Sequence Variants of an Antibody Fv Against the FAD Assembly Factor SdhE

The target was the FAD assembly factor SdhE from Rhodobacterales, a small protein that helps attach the FAD cofactor to succinate dehydrogenase; the sequence used may be one domain of it.

Target sequence: MSGIPYDQLKETPGAHAGETPEHRVKRLAMRSMRRGIKEMDIILTRYADDHLEDMSADELDLYEALLGENDQDLYQWVSGQQDAPEALSELISRIANHMQSR

The binder was an antibody Fv, a heavy and a light variable domain, numbered sequentially along each chain.

Starting design: VH: QVQLQESGPGLVKPSETLSLTCTVSGYTIKRGDTWGWIRQPPGKGLEWIGSILSKEITDYNPSLKTRVTISVDTSKNQFSLKLSSVTAADTAVYYCARLEYILSIAYGGLTKYIDIWGQGTMVTVSS VL: QSALTQPPSASGSPGQSVTISCTGTSSVDISGLGVSWYQQHPGKAPKLMIYEDSKRPSGVPDRFSGSKSGNTASLTVSGLQAEDEADYYCSSDVDSSYIVFGGGTKLTVL

The site on the target was mostly helical. One stretch, from Met33 to Asp50, mixed nonpolar residues (Ile42, Ile43) with charged ones (Lys38, Glu39, Asp41, Arg46, Asp49, Asp50). Beside it lay a second patch, formed by Tyr75, Val78, Ser79, Ala96 and Met99, with Gln81, Gln100 and Arg102 at its edges. In the starting design, heavy Leu103 sat on the second patch and heavy Leu110 on target Ile42 and Ile43, while acidic heavy-chain residues faced target Lys38, Arg46 and Arg102. The light chain contributed mainly a backbone hydrogen bond from light Ser96 to target Lys38.

All structures were computed models, and whether each change helped or hurt binding was likewise a computed prediction, never checked by experiment. Each variant was built on the baseline, the best design up to that point, and replaced it only if its predicted binding was stronger.

1. The first variant combined the mutations heavy G32E in CDR-H1 and heavy L103Y in CDR-H3, and its predicted binding was far weaker. In the baseline, Gly32 lay lightly against target Arg46 and Asp49, while Leu103 covered target Val78, Ser79, Ala96 and Met99 and made backbone hydrogen bonds to Met99 and Gln100. Neither new side chain could be placed reliably in the model, so no replacement contacts can be described. The larger, more polar tyrosine may have suited the nonpolar patch poorly, although the glutamate could equally have been at fault.

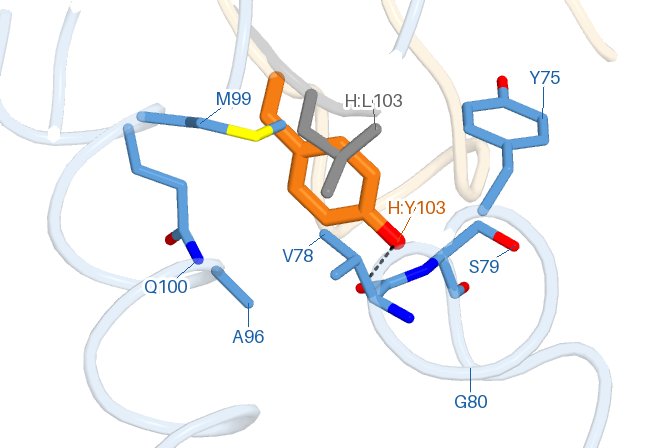
Close-up of heavy L103Y, with the old side chain in gray, the new one in orange and target residues Tyr75, Val78, Ser79, Gly80, Ala96, Met99 and Gln100 in blue. Here and below, any dashes link polar atoms that lie close in one sampled model; the text goes by what most predictions agree on, which may be fewer bonds.

2. Heavy D59Y in CDR-H2 and heavy I102L in CDR-H3 were introduced together, and predicted binding was essentially unchanged. Asp59 had formed a salt bridge with target Lys38; Tyr59 gave up that charge pairing but rested against the same lysine. Leu102 kept the contact of Ile102 with target Gln100, as might be expected from two nonpolar side chains of equal size. The baseline was retained.

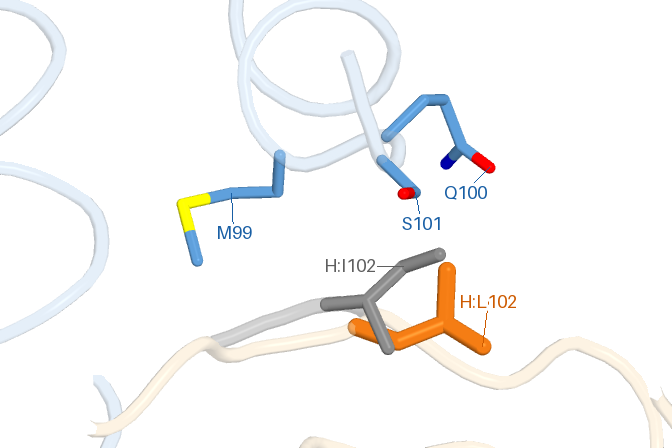
Close-up of heavy I102L, with target residues Met99, Gln100 and Ser101.

3. The next variant carried heavy Y27S in CDR-H1 and light S96G in CDR-L3; predicted binding stayed about level with the baseline, which was kept. Tyr27 had hydrogen-bonded to target Arg102, and the shorter Ser27 reached nothing consistently. Light Gly96 still hydrogen-bonded to target Lys38, which is understandable because the bond comes from the backbone and not from the side chain. Elsewhere, heavy Arg31 gained a hydrogen bond to the backbone of target Met33 and heavy Leu53 a contact with Lys38, while heavy Leu103 lost its bond to Gln100.

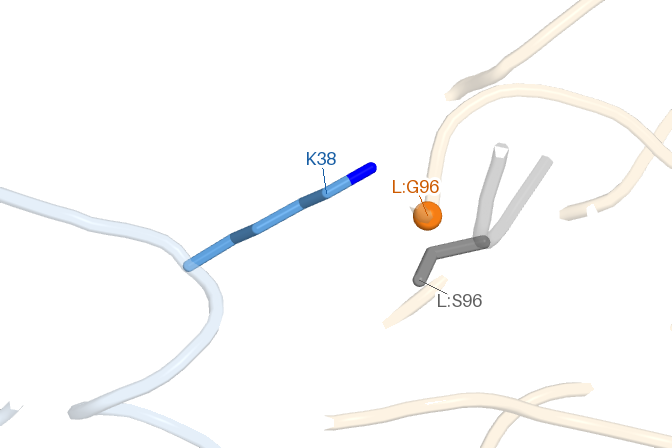
Close-up of light S96G, with target residue Lys38.

4. With heavy I102L and heavy G109Q, both in CDR-H3, predicted binding again showed no real change. Leu102 contacted target Gln100 just as Ile102 had. Gly109 had only grazed target Tyr75, and Gln109 added little more than a glancing approach to Ser79. So slight a change in contacts is consistent with the level result, and the baseline stood.

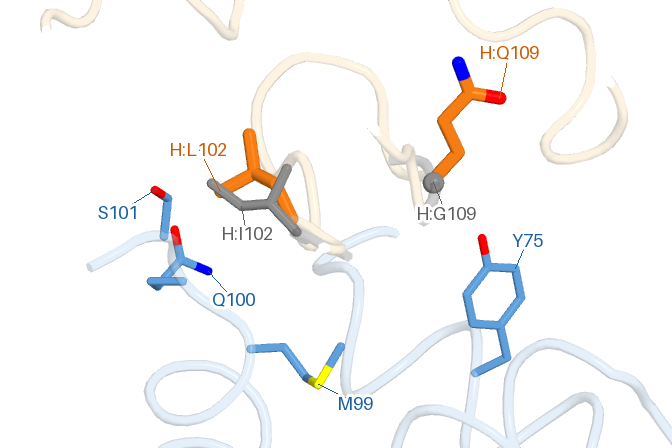
Close-up of heavy I102L and heavy G109Q, with target residues Tyr75, Met99, Gln100 and Ser101.

5. Heavy Y27R and heavy I105T, in CDR-H1 and CDR-H3, left predicted binding much as it was. Arg27 lost the hydrogen bond that Tyr27 had made to target Arg102, plausibly because two positive charges repel. Thr105 found a contact with target Gln100 that Ile105 had lacked, but heavy Ile102 and Leu103 both let go of that glutamine. Heavy Tyr101 gained a backbone hydrogen bond to target Arg46. The baseline did not change.

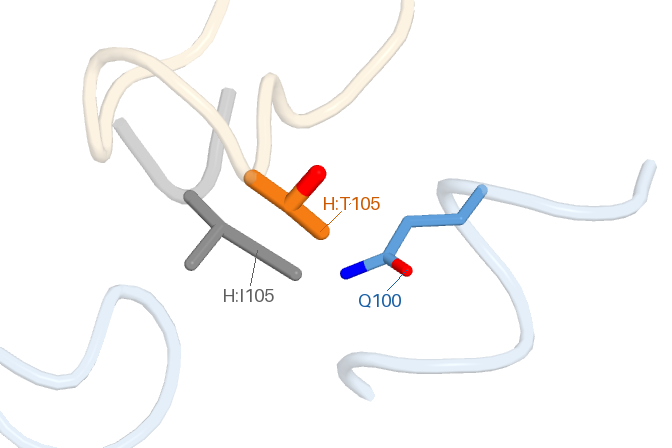
Close-up of heavy I105T, with target residue Gln100.

6. Heavy R31F in CDR-H1 was paired with heavy G109L in CDR-H3, and the prediction was neither stronger nor weaker to any meaningful degree. Arg31 had only brushed target Met33 and Asp49, whereas Phe31 settled against Met33 and Thr45, a reasonable place for a nonpolar ring. Leu109, like the glycine before it, did no more than skim target Tyr75. Why the better-seated phenylalanine brought no gain is not evident from the contacts. The baseline was carried on.

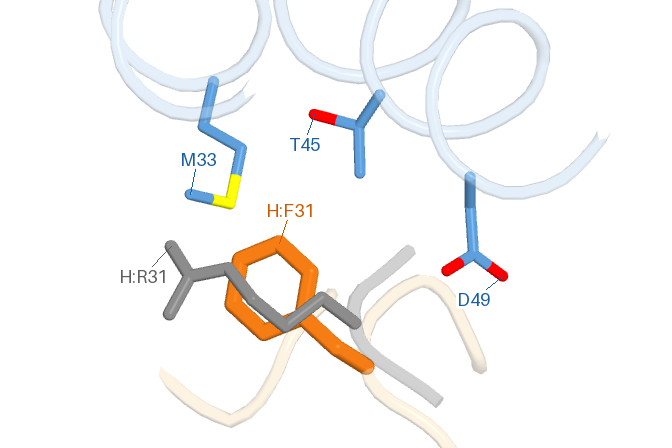
Close-up of heavy R31F, with target residues Met33, Thr45 and Asp49.

7. The mutations heavy G108S in CDR-H3 and light S96D in CDR-L3 gave predicted binding on a par with the baseline, which remained in place. Gly108 had made a backbone hydrogen bond to target Gln81; Ser108 lost it and touched Tyr75, Ser79 and Gln81 only lightly. Light Asp96 exchanged its backbone bond for a salt bridge with target Lys38, but it also lay near Glu39. Attraction to the lysine may have been partly offset by repulsion from the glutamate. Among several shifts elsewhere, heavy Asp115 gained a salt bridge with target Arg102.

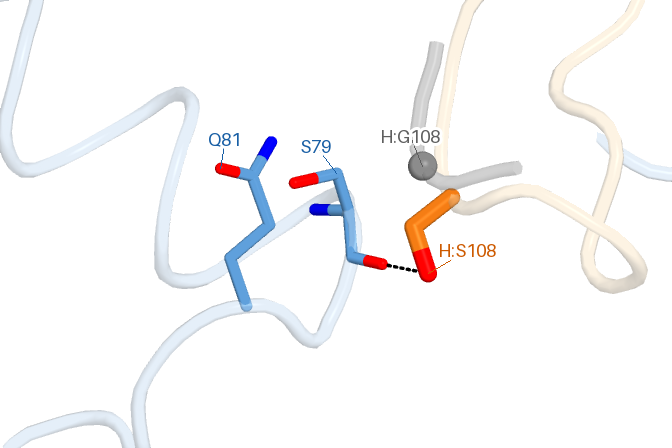
Close-up of heavy G108S, with target residues Ser79 and Gln81.

8. Heavy I57H in CDR-H2 and heavy G108L in CDR-H3 were made together, and predicted binding became far stronger, so this variant was the new baseline. Ile57 had scarcely met target Asp41; His57 hydrogen-bonded to it and also lay against Lys38. Leu108 kept the backbone hydrogen bond to target Gln81 and added side-chain contact with the same residue. A polar, aromatic histidine plausibly suits this charged edge better than isoleucine, but the two mutations were never separated. Heavy Ile105 also came to rest on target Gln100, and heavy Tyr101 gained a backbone hydrogen bond to Arg46.

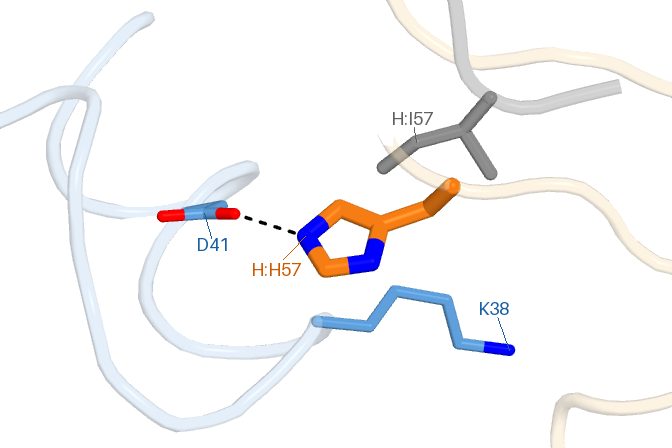
Close-up of heavy I57H, with target residues Lys38 and Asp41.

9. Heavy Y101F and heavy L108E, both in CDR-H3, made predicted binding far weaker. Phe101 still covered target Ile42 but lost the backbone hydrogen bond to Arg46. Glu108 held the same contacts with target Gln81 that Leu108 had made, and heavy Glu100 lost its salt bridge with Arg102. Losing the tyrosine hydroxyl, or putting a charge where leucine had been, may have contributed; the variant cannot say which. The baseline from the previous variant was kept.

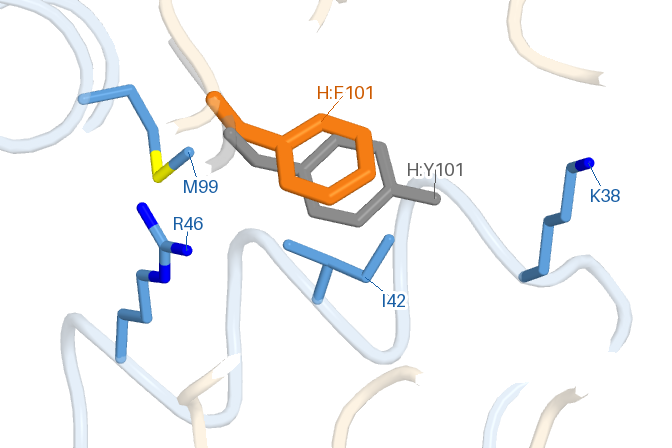
Close-up of heavy Y101F, with target residues Lys38, Ile42, Arg46 and Met99.

10. Two further CDR-H3 mutations, heavy I105L and heavy G109K, were predicted to give stronger binding, and they were carried forward into a new baseline. Their own contacts do not explain the gain. Leu105 lost the contact of Ile105 with target Gln100, and Lys109 met Tyr75 and Ser79 as lightly as the glycine had. One possible help lay elsewhere: heavy Glu56 no longer sat close to the like-charged target Asp41.

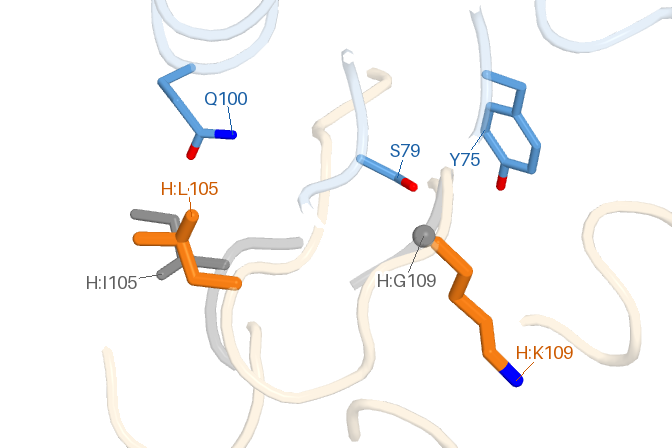
Close-up of heavy G109K and heavy I105L, with target residues Tyr75, Ser79 and Gln100.

11. Combining heavy D33Q in CDR-H1 with heavy Y101L in CDR-H3 weakened predicted binding. Asp33 had formed a salt bridge with target Arg102, which Gln33 merely touched. Leu101 kept both the contact with target Ile42 and the backbone hydrogen bond to Arg46. Heavy Glu100 lost its salt bridge with Arg46, and heavy Arg31 its contact with Met33, while heavy Leu105 and Leu108 gained contacts with Gln100 and Ser79. The loss of charge pairing is a likely reason, since glutamine is neutral, though the change at 101 may have mattered too. The baseline was unaltered.

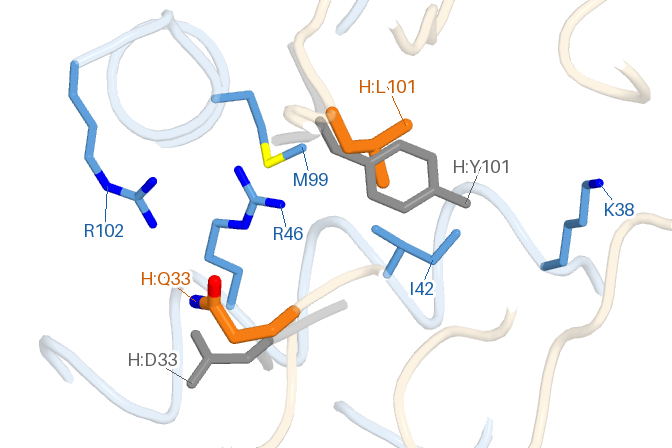
Close-up of heavy Y101L and heavy D33Q, with target residues Lys38, Ile42, Arg46, Met99 and Arg102.

12. Heavy L53M in CDR-H2 and heavy L103I in CDR-H3 came next, and the variant was predicted to bind more strongly, becoming the baseline. Met53 rested on target Ile42 as Leu53 had. Ile103 stayed on target Val78, Ser79 and Met99 and kept its backbone hydrogen bond to Gln100; it gave up Ala96 but formed backbone hydrogen bonding with Met99. Heavy Leu110 also reached target Tyr75. These shifts are modest and do not clearly account for the improvement.

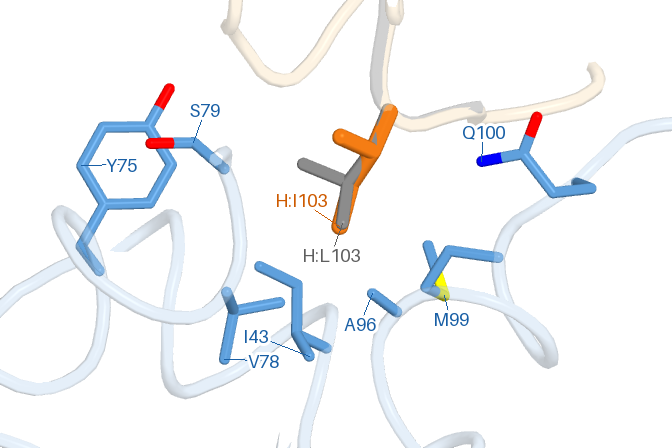
Close-up of heavy L103I, with target residues Ile43, Tyr75, Val78, Ser79, Ala96, Met99 and Gln100.

13. With heavy Y101G and heavy I103L in CDR-H3, predicted binding fell to far weaker than the baseline, which was retained. Gly101 gained a backbone hydrogen bond to target Arg46 but lost the contact with Ile42. Leu103 kept the contacts of Ile103 and added Ile43 and Ala96. Heavy Arg31 lost its salt bridge with target Asp49, and heavy Leu110 its contacts with Ile43 and Tyr75. Removing the whole tyrosine side chain probably cost more than Leu103 recovered, although the mutations were tested only together.

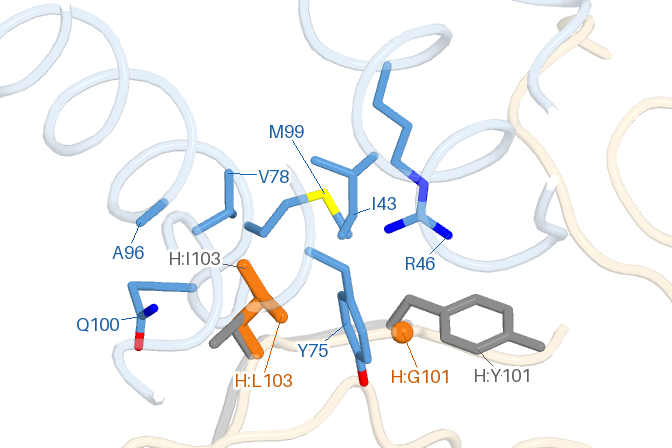
Close-up of heavy I103L and heavy Y101G, with target residues Ile43, Arg46, Tyr75, Val78, Ala96, Met99 and Gln100.

14. Heavy I102T and heavy I103K altered neighboring CDR-H3 positions, and predicted binding was far weaker. Ile102 had lain on target Gln100 and Ser101; Thr102 held on to neither. Lys103 abandoned Val78, Ser79 and Met99, lost the backbone hydrogen bonds and kept only a contact with Gln100. Heavy Leu108 also came away from Gln81, and a new salt bridge between heavy Lys109 and target Glu39 did not compensate. A charged lysine is a poor match for a nonpolar patch, which may explain much of the loss. The baseline stayed as before.

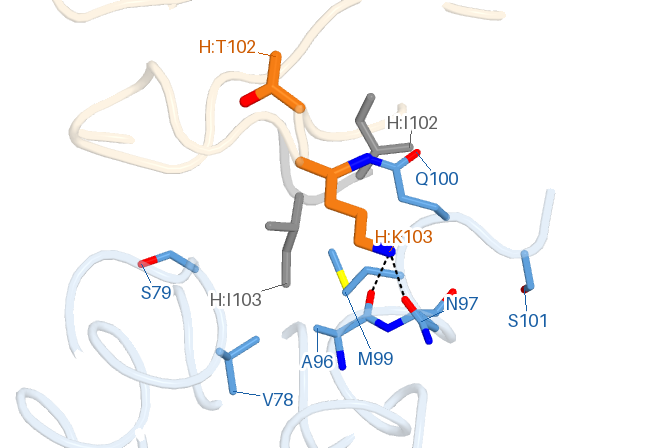
Close-up of heavy I103K and heavy I102T, with target residues Val78, Ser79, Ala96, Asn97, Met99, Gln100 and Ser101.

15. The pair heavy Y113L in CDR-H3 and light S96V in CDR-L3 gave weaker predicted binding, and the baseline was kept. Tyr113 had just touched target Ser101, and Leu113 did not reach it steadily. Light Val96 lost the backbone hydrogen bond to target Lys38 and only skirted Lys38, Glu39 and Ile42. Heavy His57 also left Lys38. The missing hydrogen bond may have counted here because valine, unlike the aspartate tried earlier, offers no charge to pair with the lysine.

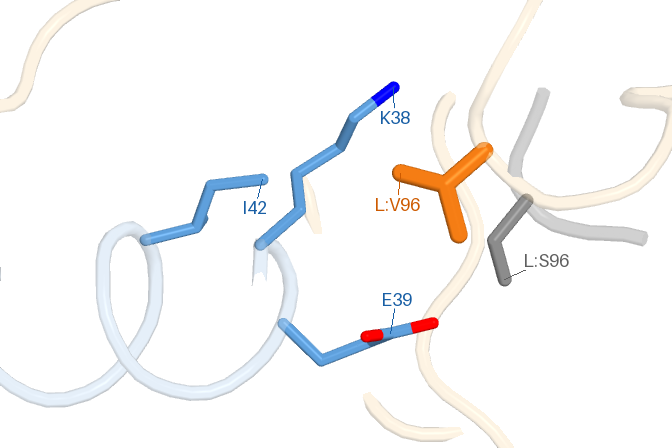
Close-up of light S96V, with target residues Lys38, Glu39 and Ile42.

16. When heavy R31Y in CDR-H1 was joined to heavy Y113N in CDR-H3, predicted binding became far weaker. By this stage heavy Arg31 lay on target Met33 and Thr45 and formed a salt bridge with Asp49. Tyr31 kept the first two contacts but, being uncharged, not the salt bridge, a plausible part of the loss. Asn113 lost the light touch on target Ser101, heavy His57 its contact against Asp41, and heavy Leu110 its hold on Tyr75. The baseline was not replaced.

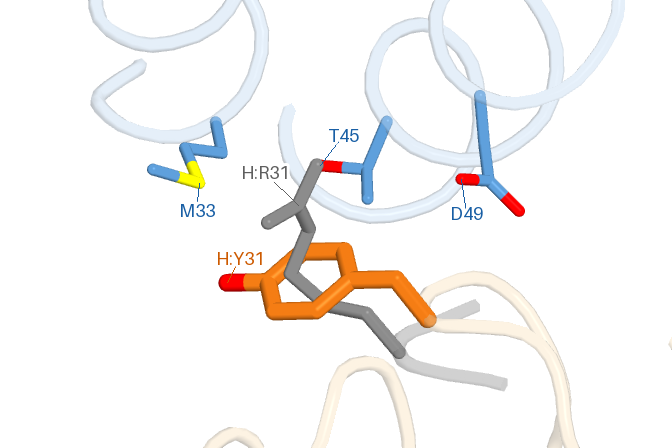
Close-up of heavy R31Y, with target residues Met33, Thr45 and Asp49.

17. Heavy I102F and heavy I103L, side by side in CDR-H3, yielded far weaker predicted binding, leaving the baseline as it was. Phe102 kept target Gln100 but lost Ser101. Leu103 retained the contacts and backbone hydrogen bonds of Ile103 and added Ala96, while heavy Tyr101 gained Met99 and heavy Leu110 lost Tyr75. The contacts alone do not explain so large a drop; the bulk of phenylalanine may have been hard to accommodate.

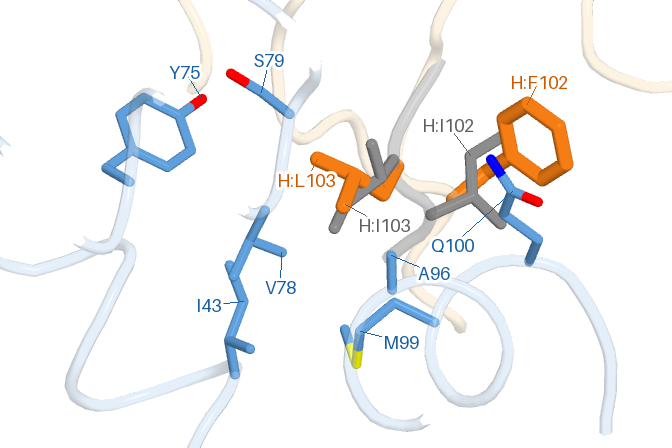
Close-up of heavy I103L and heavy I102F, with target residues Ile43, Tyr75, Val78, Ser79, Ala96, Met99 and Gln100.

The best design overall was therefore the twelfth variant, which carried heavy L53M, I57H, L103I, I105L, G108L and G109K. Its predicted binding was far stronger than that of the starting design.

Final design: VH: QVQLQESGPGLVKPSETLSLTCTVSGYTIKRGDTWGWIRQPPGKGLEWIGSIMSKEHTDYNPSLKTRVTISVDTSKNQFSLKLSSVTAADTAVYYCARLEYIISLAYLKLTKYIDIWGQGTMVTVSS VL: QSALTQPPSASGSPGQSVTISCTGTSSVDISGLGVSWYQQHPGKAPKLMIYEDSKRPSGVPDRFSGSKSGNTASLTVSGLQAEDEADYYCSSDVDSSYIVFGGGTKLTVL

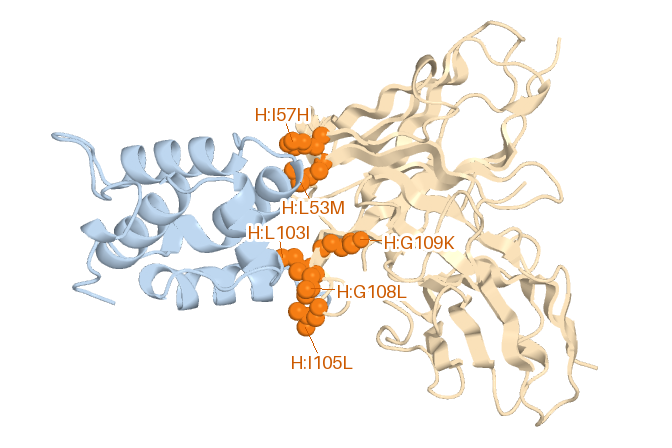
The whole final complex, with the target in pale blue, the binder in pale orange and the side chains that differ from the starting design as orange spheres.

Taken together, the predictions favor a binder whose heavy chain, above all CDR-H3, carries the interface. Position 103 needs a medium-sized nonpolar side chain over target Val78, Ser79 and Met99. Isoleucine was predicted to serve best, whereas the variants with tyrosine or lysine had far weaker predicted binding. Returning to leucine also accompanied large predicted losses, though always beside another mutation. At 102, isoleucine and leucine were interchangeable early on, while threonine and phenylalanine appeared only in variants with far weaker predicted binding. Tyrosine is the safest choice at 101, over target Ile42: phenylalanine, leucine and glycine all came with weaker predicted binding, never in isolation.

Around this nonpolar center, the target favors matched charge and polarity. Acidic side chains suit target Arg46 and Arg102, as with heavy Glu100 and Asp33, although Glu100 itself was never varied. Arginine at 31 suits Asp49 once the salt bridge has formed; phenylalanine there was neutral before that. Histidine at 57, beside Lys38 and Asp41, and leucine at 108, beside Gln81, arrived together with the largest predicted gain, so their shares are unknown. Lysine at 109 came with a predicted gain that its contacts do not explain.

Some positions were more forgiving. Heavy 27 and 59 accepted changes without clear predicted effect, as did light 96 when its backbone hydrogen bond to Lys38 was kept or replaced by a salt bridge. Tyrosine at heavy 113 is best left alone, since both variants that altered it were predicted to bind less strongly, though each carried a second mutation. The main things to avoid are charge or excess bulk against the nonpolar patch, the loss of Tyr101, and the removal of charges that already pair with the target.